The target is an IS110 family transposase from Cellvibrionaceae: MNTTTAAHIDRSERNVGIDIGKSTLDVCIFELDVYLQYPNTTEGIRELIKKLSRYNLTRILVEATGGYERGLVEVCAEKELPVIIVQPT

The starting nanobody, numbered sequentially along its chain: EVQLVESGGGLVQPGGSLTLSCAASGSTSSIRMMAWYRQAPGKKRELVAGILGKGLAFYMDSVKGRFTISRDNAKNSVYLQMNSLRAEDTAVYYCAALAVIDGIITHYWGQGTLVTVSS

Predicted structure:
């Protein structure tokens, strides 16, 4: 028998793609057609994460970019957000 | 400005395959992310698959394992290989791009290409 806890099961997928530049973070919540930009600084990252925490997110997809992703990834891990770092193949 | 042109839609039988193409032109160096969406008659537009700037791909569960998104940076093109097509895949498929031009985030859409999966 499948699930019986239906009232609060979140079955919506919300995927976030973050394109990380040296000075900016370009952010898309694809399912919601939401586009945001924040500075790639400690404060900008924290404001982005605060914004993202208002959503039920399935995955946050980040491409490795030679270290510019490190600040964002550390804050996501600290806040237990579902970040996935992927190396280009 | 960025322009997106889809092609490759058509009529196909269940179980068949199609490849959709999306060619980008204009300020293509400003594109940060691209995606395919679809809209079936009477339904809301839904995300199908997306691709980040360096080629990381992701898929909605309804198409995972059947569809593959890929990018050819030399041609400024994105492709959607659709295999094992089902009637519920019938929709107008739209290519979308997120671009940043002069610090302004802009979302561009193509005109759409119709995919019909029917006997």
């Amino acid at each position: 028998m499948n699930t019986t806890t239906a009232a609060h099961i979140d079955r919506s997928e919300r995927n976030v793609g973050i394109d990380i530049g040296k000075s900016t973070l370009d952010v898309c919540i694809f399912e919601l057609d939401v586009y945001l930009q924040y500075p790639n600084t400690t404060e900008g990252i924290r404001e982005l994460i605060k914004k993202l925490s208002r959503y039920n997110l399935t995955r946050i997809l980040v491409e490795a970019t030679g270290g510019y992703e490190r600040g964002l990834v550390e804050v996501c891990a600290e806040k237990e957000l579902p970040v996935i770092i992927v190396q280009p193949t | 400005e960025v322009q997106l042109v889809e092609s490759g839609g058509g009529l196909v039988q269940p179980g068949g395959s199609l490849t959709l193409s999306c060619a980008a032109s204009g300020s293509t160096s400003s594109i940060r992310m691209m995606a395919w969406y679809r809209q079936a008659p009477g339904k809301k537009r839904e995300l199908v698959a997306g691709i980040l700037g360096k080629g990381l791909a992701f898929y909605m569960d309804s198409v995972k394992g059947r569809f593959t998104i890929s990018r050819d940076n030399a041609k400024n093109s994105v492709y959607l290989q659709m295999n094992s097509l089902r009637a519920e895949d019938t929709a107008v498929y739209y290519c979308a791009a997120l671009a940043v031009i002069d610090g302004i985030i802009t979302h561009y859409w193509g005109q759409g290409t119709l995919v019909t999966v029917s006997s």

All structures and binding effects here are model predictions, and experiments might show something different.

What happens with H107T, where the binder's CDR3 histidine rests against target D33 and hydrogen bonds to it? The mutant comes out behind the starting design in the prediction. It has no reliable pose, so we can only infer that this arrangement depends on the histidine's contact.

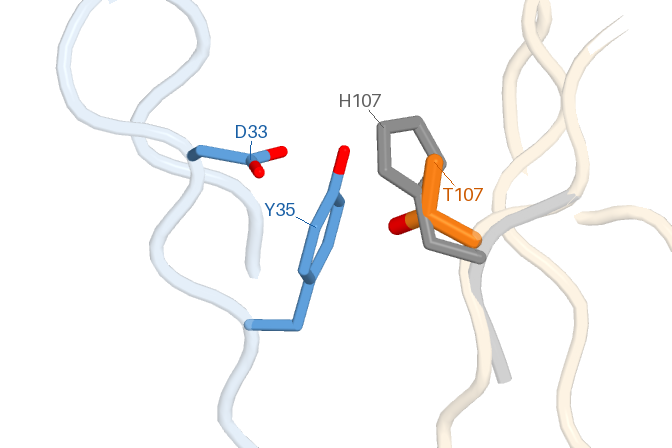
H107T laid onto the starting pose near target D33 and Y35, with the old side chain gray, the new one orange and target residues blue. Dashes in these pictures mark polar contacts in a single prediction; a bond that most other predictions lack is treated as absent in the text.

Can L56K put a charge where a CDR2 leucine lies against target L61, E63 and V86? This swap is predicted to bind worse, and its placement is uncertain. Despite the nearby glutamate, the patch is probably too greasy for lysine.

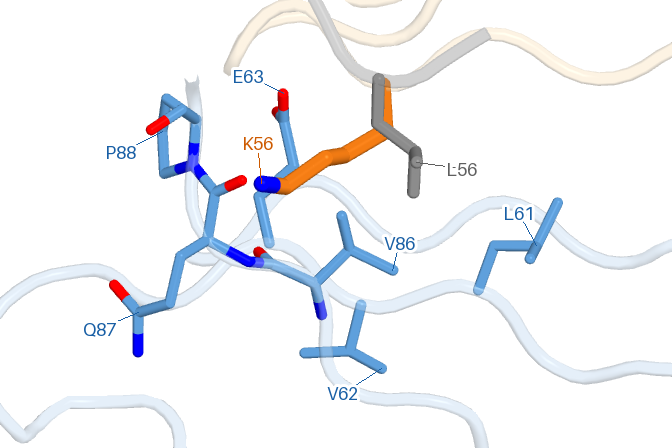
L56K laid onto the starting pose beside target L61, E63 and V86.

What about L52D with F58V, when CDR2's L52 touches target G17 and F30, and its F58 touches target N15, F30 and L61? The pair is inferior by the score and yields no dependable pose. Either a buried charge or a lost ring could be responsible.

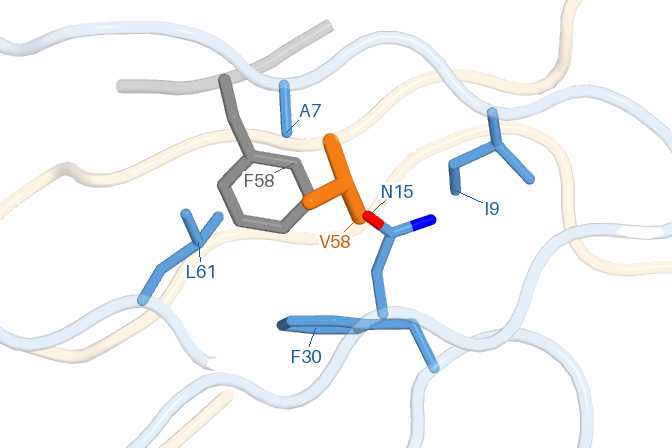
F58V near target N15, F30 and L61.

How does F58G fare alone, removing the ring that meets target N15, F30 and L61? It falls behind in the prediction. No clear pose emerges, but glycine presumably leaves that hydrophobic surface uncovered.

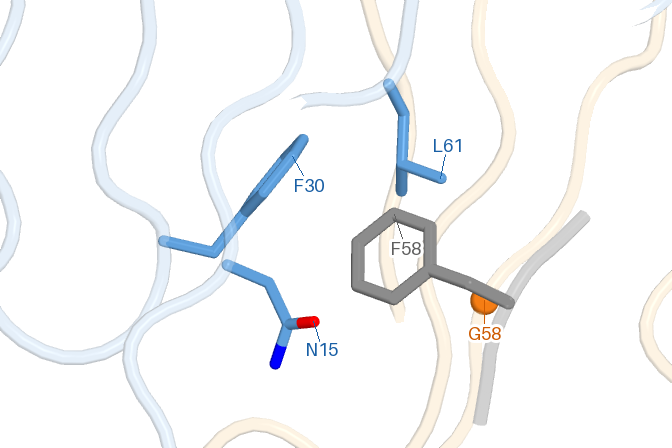
F58G laid onto the starting pose by target N15, F30 and L61.

Does M33Q suit the CDR1 site where methionine contacts target G17, C28 and F30? Predicted binding is worse, and the mutant cannot be placed with confidence. A neutral amide may give up the methionine's packing without enough in return.

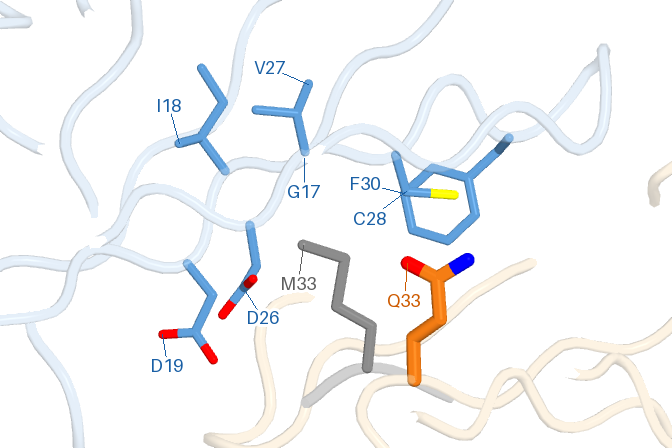
M33Q with target G17, C28 and F30.

What if G55E adds a side chain to a CDR2 glycine that only grazes target E63? The mutant is about level by the score, so the starting design remains the template for further swaps. In a shifted pose, E55 meets target E63 and P88 and hydrogen bonds to target T89, while binder Y37 bonds to target D33. Repulsion from E63 may cancel these gains.

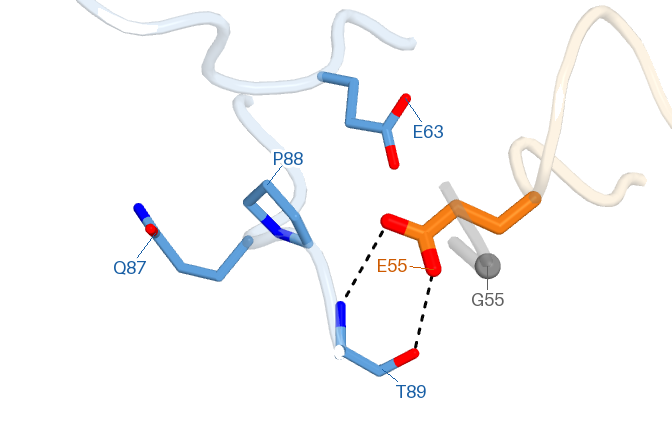
G55E near target E63, P88 and T89.

Would M33L, which stays hydrophobic, serve against target G17, C28 and F30? Leucine comes out behind in the prediction, with no trustworthy pose. Perhaps its branched shape fits less easily than a slender, flexible chain.

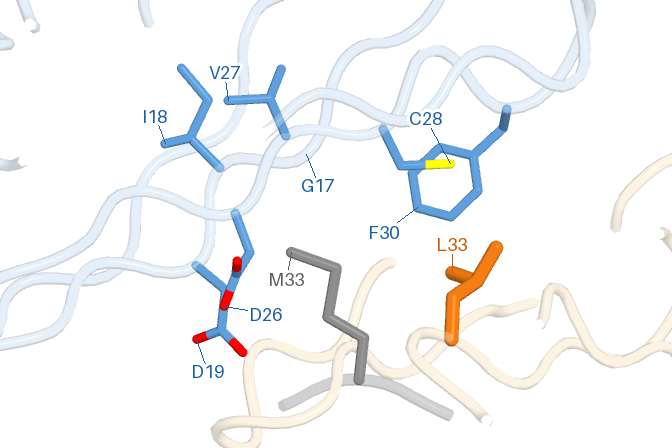
M33L beside target G17, C28 and F30.

And M33K, which brings a positive charge to the methionine's place by target G17, C28 and F30? This mutant is predicted to bind better and becomes the template. The pose shifts, and K33 lies along target C28 and F30 while forming a salt bridge with target D33. Lysine seems to offer both a stem that packs and a tip that finds a polar partner.

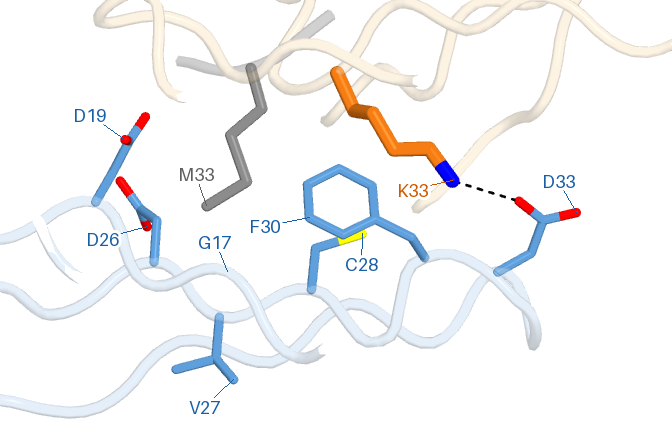
M33K among target C28, F30 and D33.

What does L52M do, now that this CDR2 leucine touches target G17, D19, C28 and F30? It comes out ahead in the prediction and is kept. Methionine holds those contacts and also reaches target I18 and V27, probably because its longer, unbranched chain settles more fully across the strands.

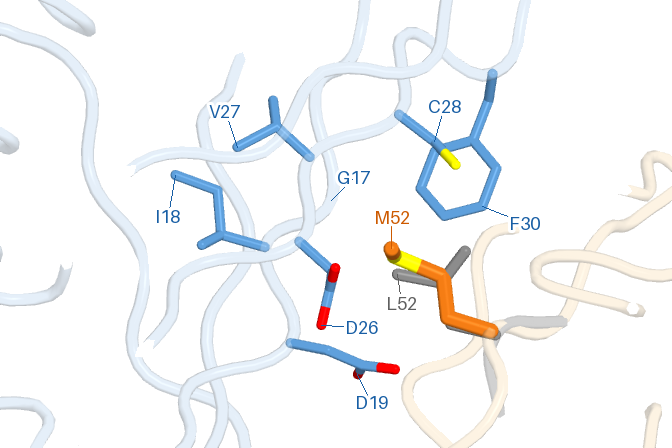
L52M against target G17, I18, D19, V27, C28 and F30.

How much does the charge reversal R32D matter, given that this CDR1 arginine now leans on target Y35? The mutant is far inferior by the score and has no convincing pose. The arginine paired with target D19 and D26 in the starting design, so aspartate is plausibly repelled by an acidic neighborhood.

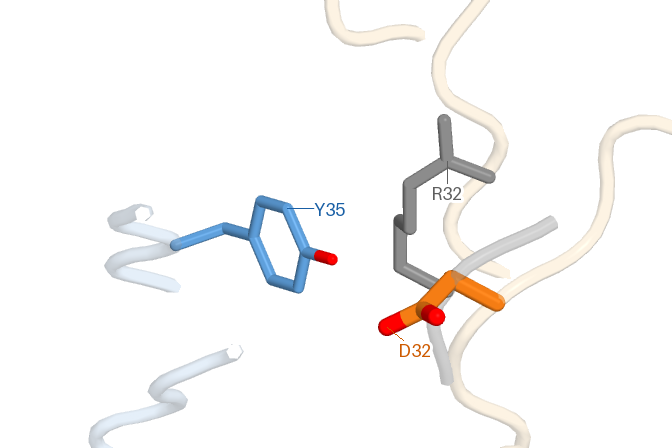
R32D next to target Y35.

What does H107T give on the present template, where the histidine still touches and hydrogen bonds to target D33? Here it is predicted to bind better, and it is carried forward. Threonine keeps the hydrogen bond, and binder K33 gains one to the backbone of target I29. The smaller residue may let the shifted interface settle, which would explain why the same swap fares differently in different surroundings.

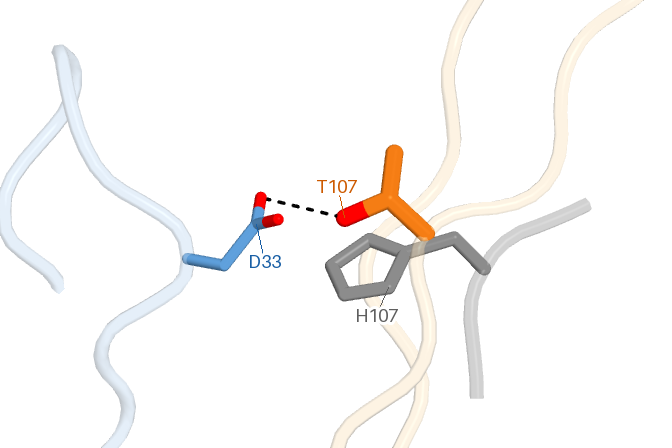
H107T beside target D33.

Where do R32K and G53A lead together, with the arginine against target Y35 and the CDR2 glycine's backbone bonded to target D19? The pair is superior by the score, and both join the template. Those contacts persist, while binder K33 stops packing against target F30. The contacts do not explain the gain, and neither swap can be credited alone.

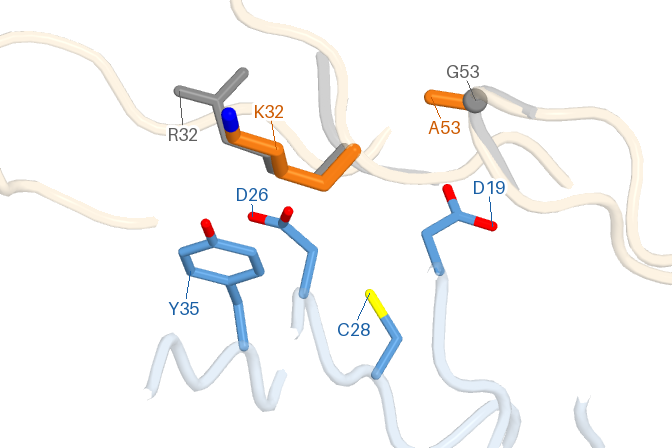
R32K and G53A with target D19, D26, C28 and Y35.

Is there room in CDR2 for I51M and L56F, when the isoleucine just brushes target F30 and the leucine nestles among target G17, L61, V62, E63 and V86? The mutant comes out far behind in the prediction. The pose moves, F56 gains target I18 but loses V62 and V86, and binder K33 loses its bonds to the backbone of target I29 and L32. M51 remains peripheral, so the bulky ring is the likelier cause, though it is not tested alone.

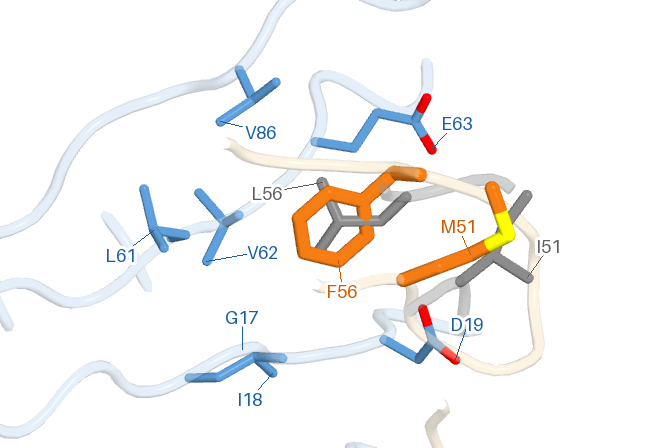
L56F and I51M near target G17, I18, L61, E63 and V86.

Does K32P change matters, replacing the lysine that rests on target Y35 with a rigid, uncharged residue? The prediction is essentially unchanged, and the template keeps lysine. Proline also touches Y35, and binder K33 regains its packing on target F30. A positive charge at binder position 32 appears dispensable.

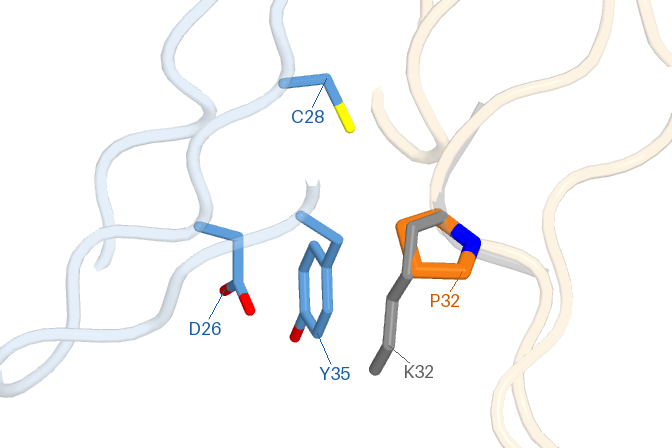
K32P near target D26, C28 and Y35.

Then what of K32F, setting a ring where the lysine meets target Y35? It is predicted to bind worse. Phenylalanine touches Y35 and binder K33 again meets target F30, just as with proline, so the contacts leave the decline unexplained.

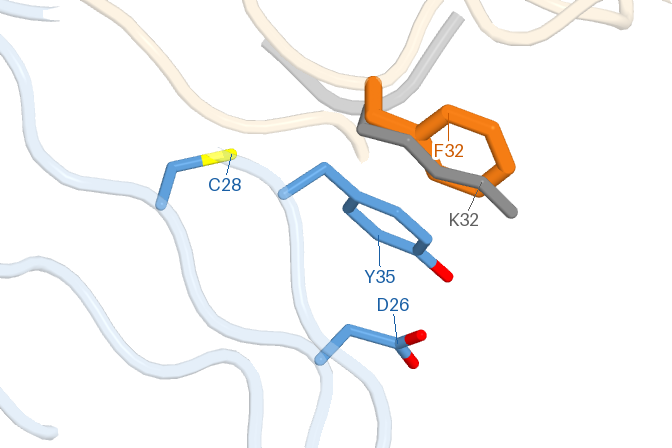
K32F near target D26, C28 and Y35.

How does CDR3 take L98P, at a leucine that now presses against target D33? The mutant is far inferior by the score. P98 makes no lasting target contact, binder K33 loses its bonds to the backbone of target I29 and F30, and binder L56 lets go of target V62. Proline may distort the base of the loop and unsettle the wider interface.

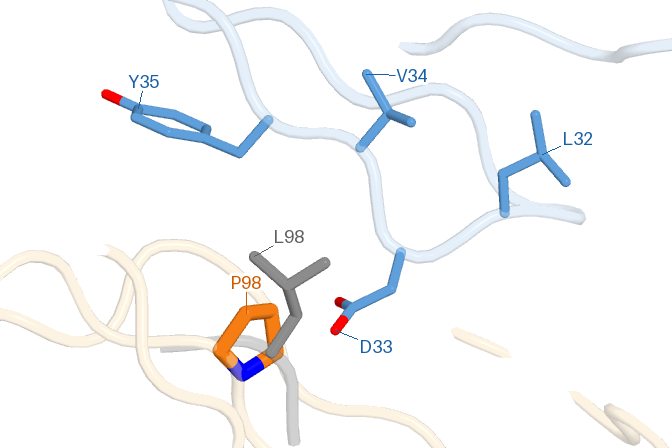
L98P by target L32, D33, V34 and Y35.

What follows from K33R, which keeps the charge of a lysine that touches target C28 and bonds to the backbone of target I29, F30 and L32? Arginine comes out behind in the prediction. It packs and bonds only at target F30, and binder L56 loses target E63. Lysine's compact tip probably fits the cluster of backbone carbonyls better than a broad, flat one.

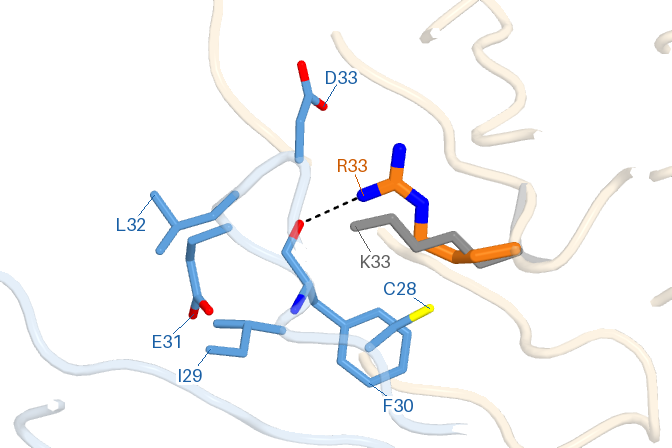
K33R with target C28, I29, F30 and L32.

Does A57F make a difference at a CDR2 alanine that hardly reaches target L61? This mutant is predicted to bind worse. The ring makes no more contact than alanine does, so the interface offers no clear explanation.

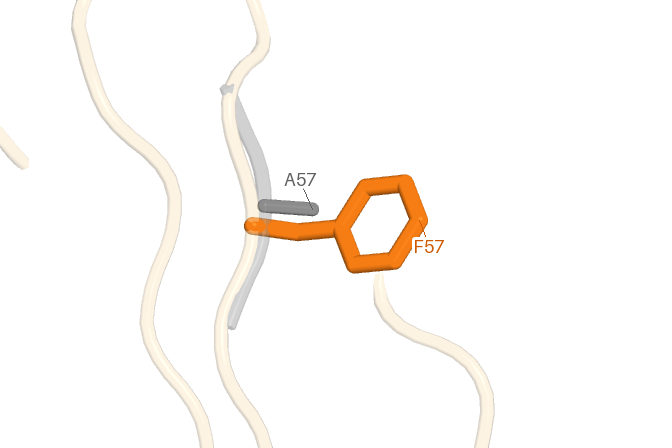
A57F, with no target residue close enough to be drawn.

The best design carries R32K, M33K, L52M, G53A and H107T, and comes out far ahead of the start in the prediction, with a confidently modelled interface: EVQLVESGGGLVQPGGSLTLSCAASGSTSSIKKMAWYRQAPGKKRELVAGIMAKGLAFYMDSVKGRFTISRDNAKNSVYLQMNSLRAEDTAVYYCAALAVIDGIITTYWGQGTLVTVSS

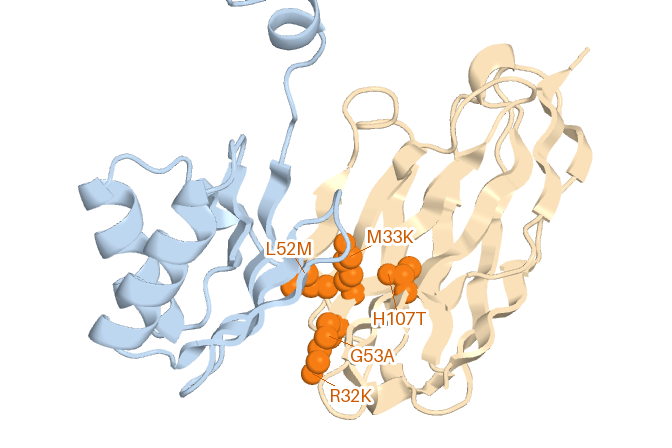
The whole final complex, with the target pale blue, the binder pale orange and side chains that differ from the start as orange spheres.

So what does this target want from a binder? The predictions favor hydrophobic cover from CDR2: a flexible methionine at 52 across target G17 to D19, C28 and F30, a leucine at 56 against target L61 and V86, and a phenylalanine at 58 by target N15, F30 and L61. Framework L47 adds cover at target F30 and E31.

They also favor well-placed polar groups: lysine at binder 33 bonding to the target backbone, the backbone of binder A53 and K54 bonding to target D19, and, in the final pose, threonine at binder 107 bonding to target D33. Binder L98 lies against that same aspartate, while binder K32, V100 and I105 gather around target Y35, with proline serving about as well at 32.

The predictions argue against an acid or phenylalanine at binder 32, glutamine, leucine or arginine at 33, lysine and possibly a ring at 56, phenylalanine at 57, loss of the ring at 58, and proline at 98.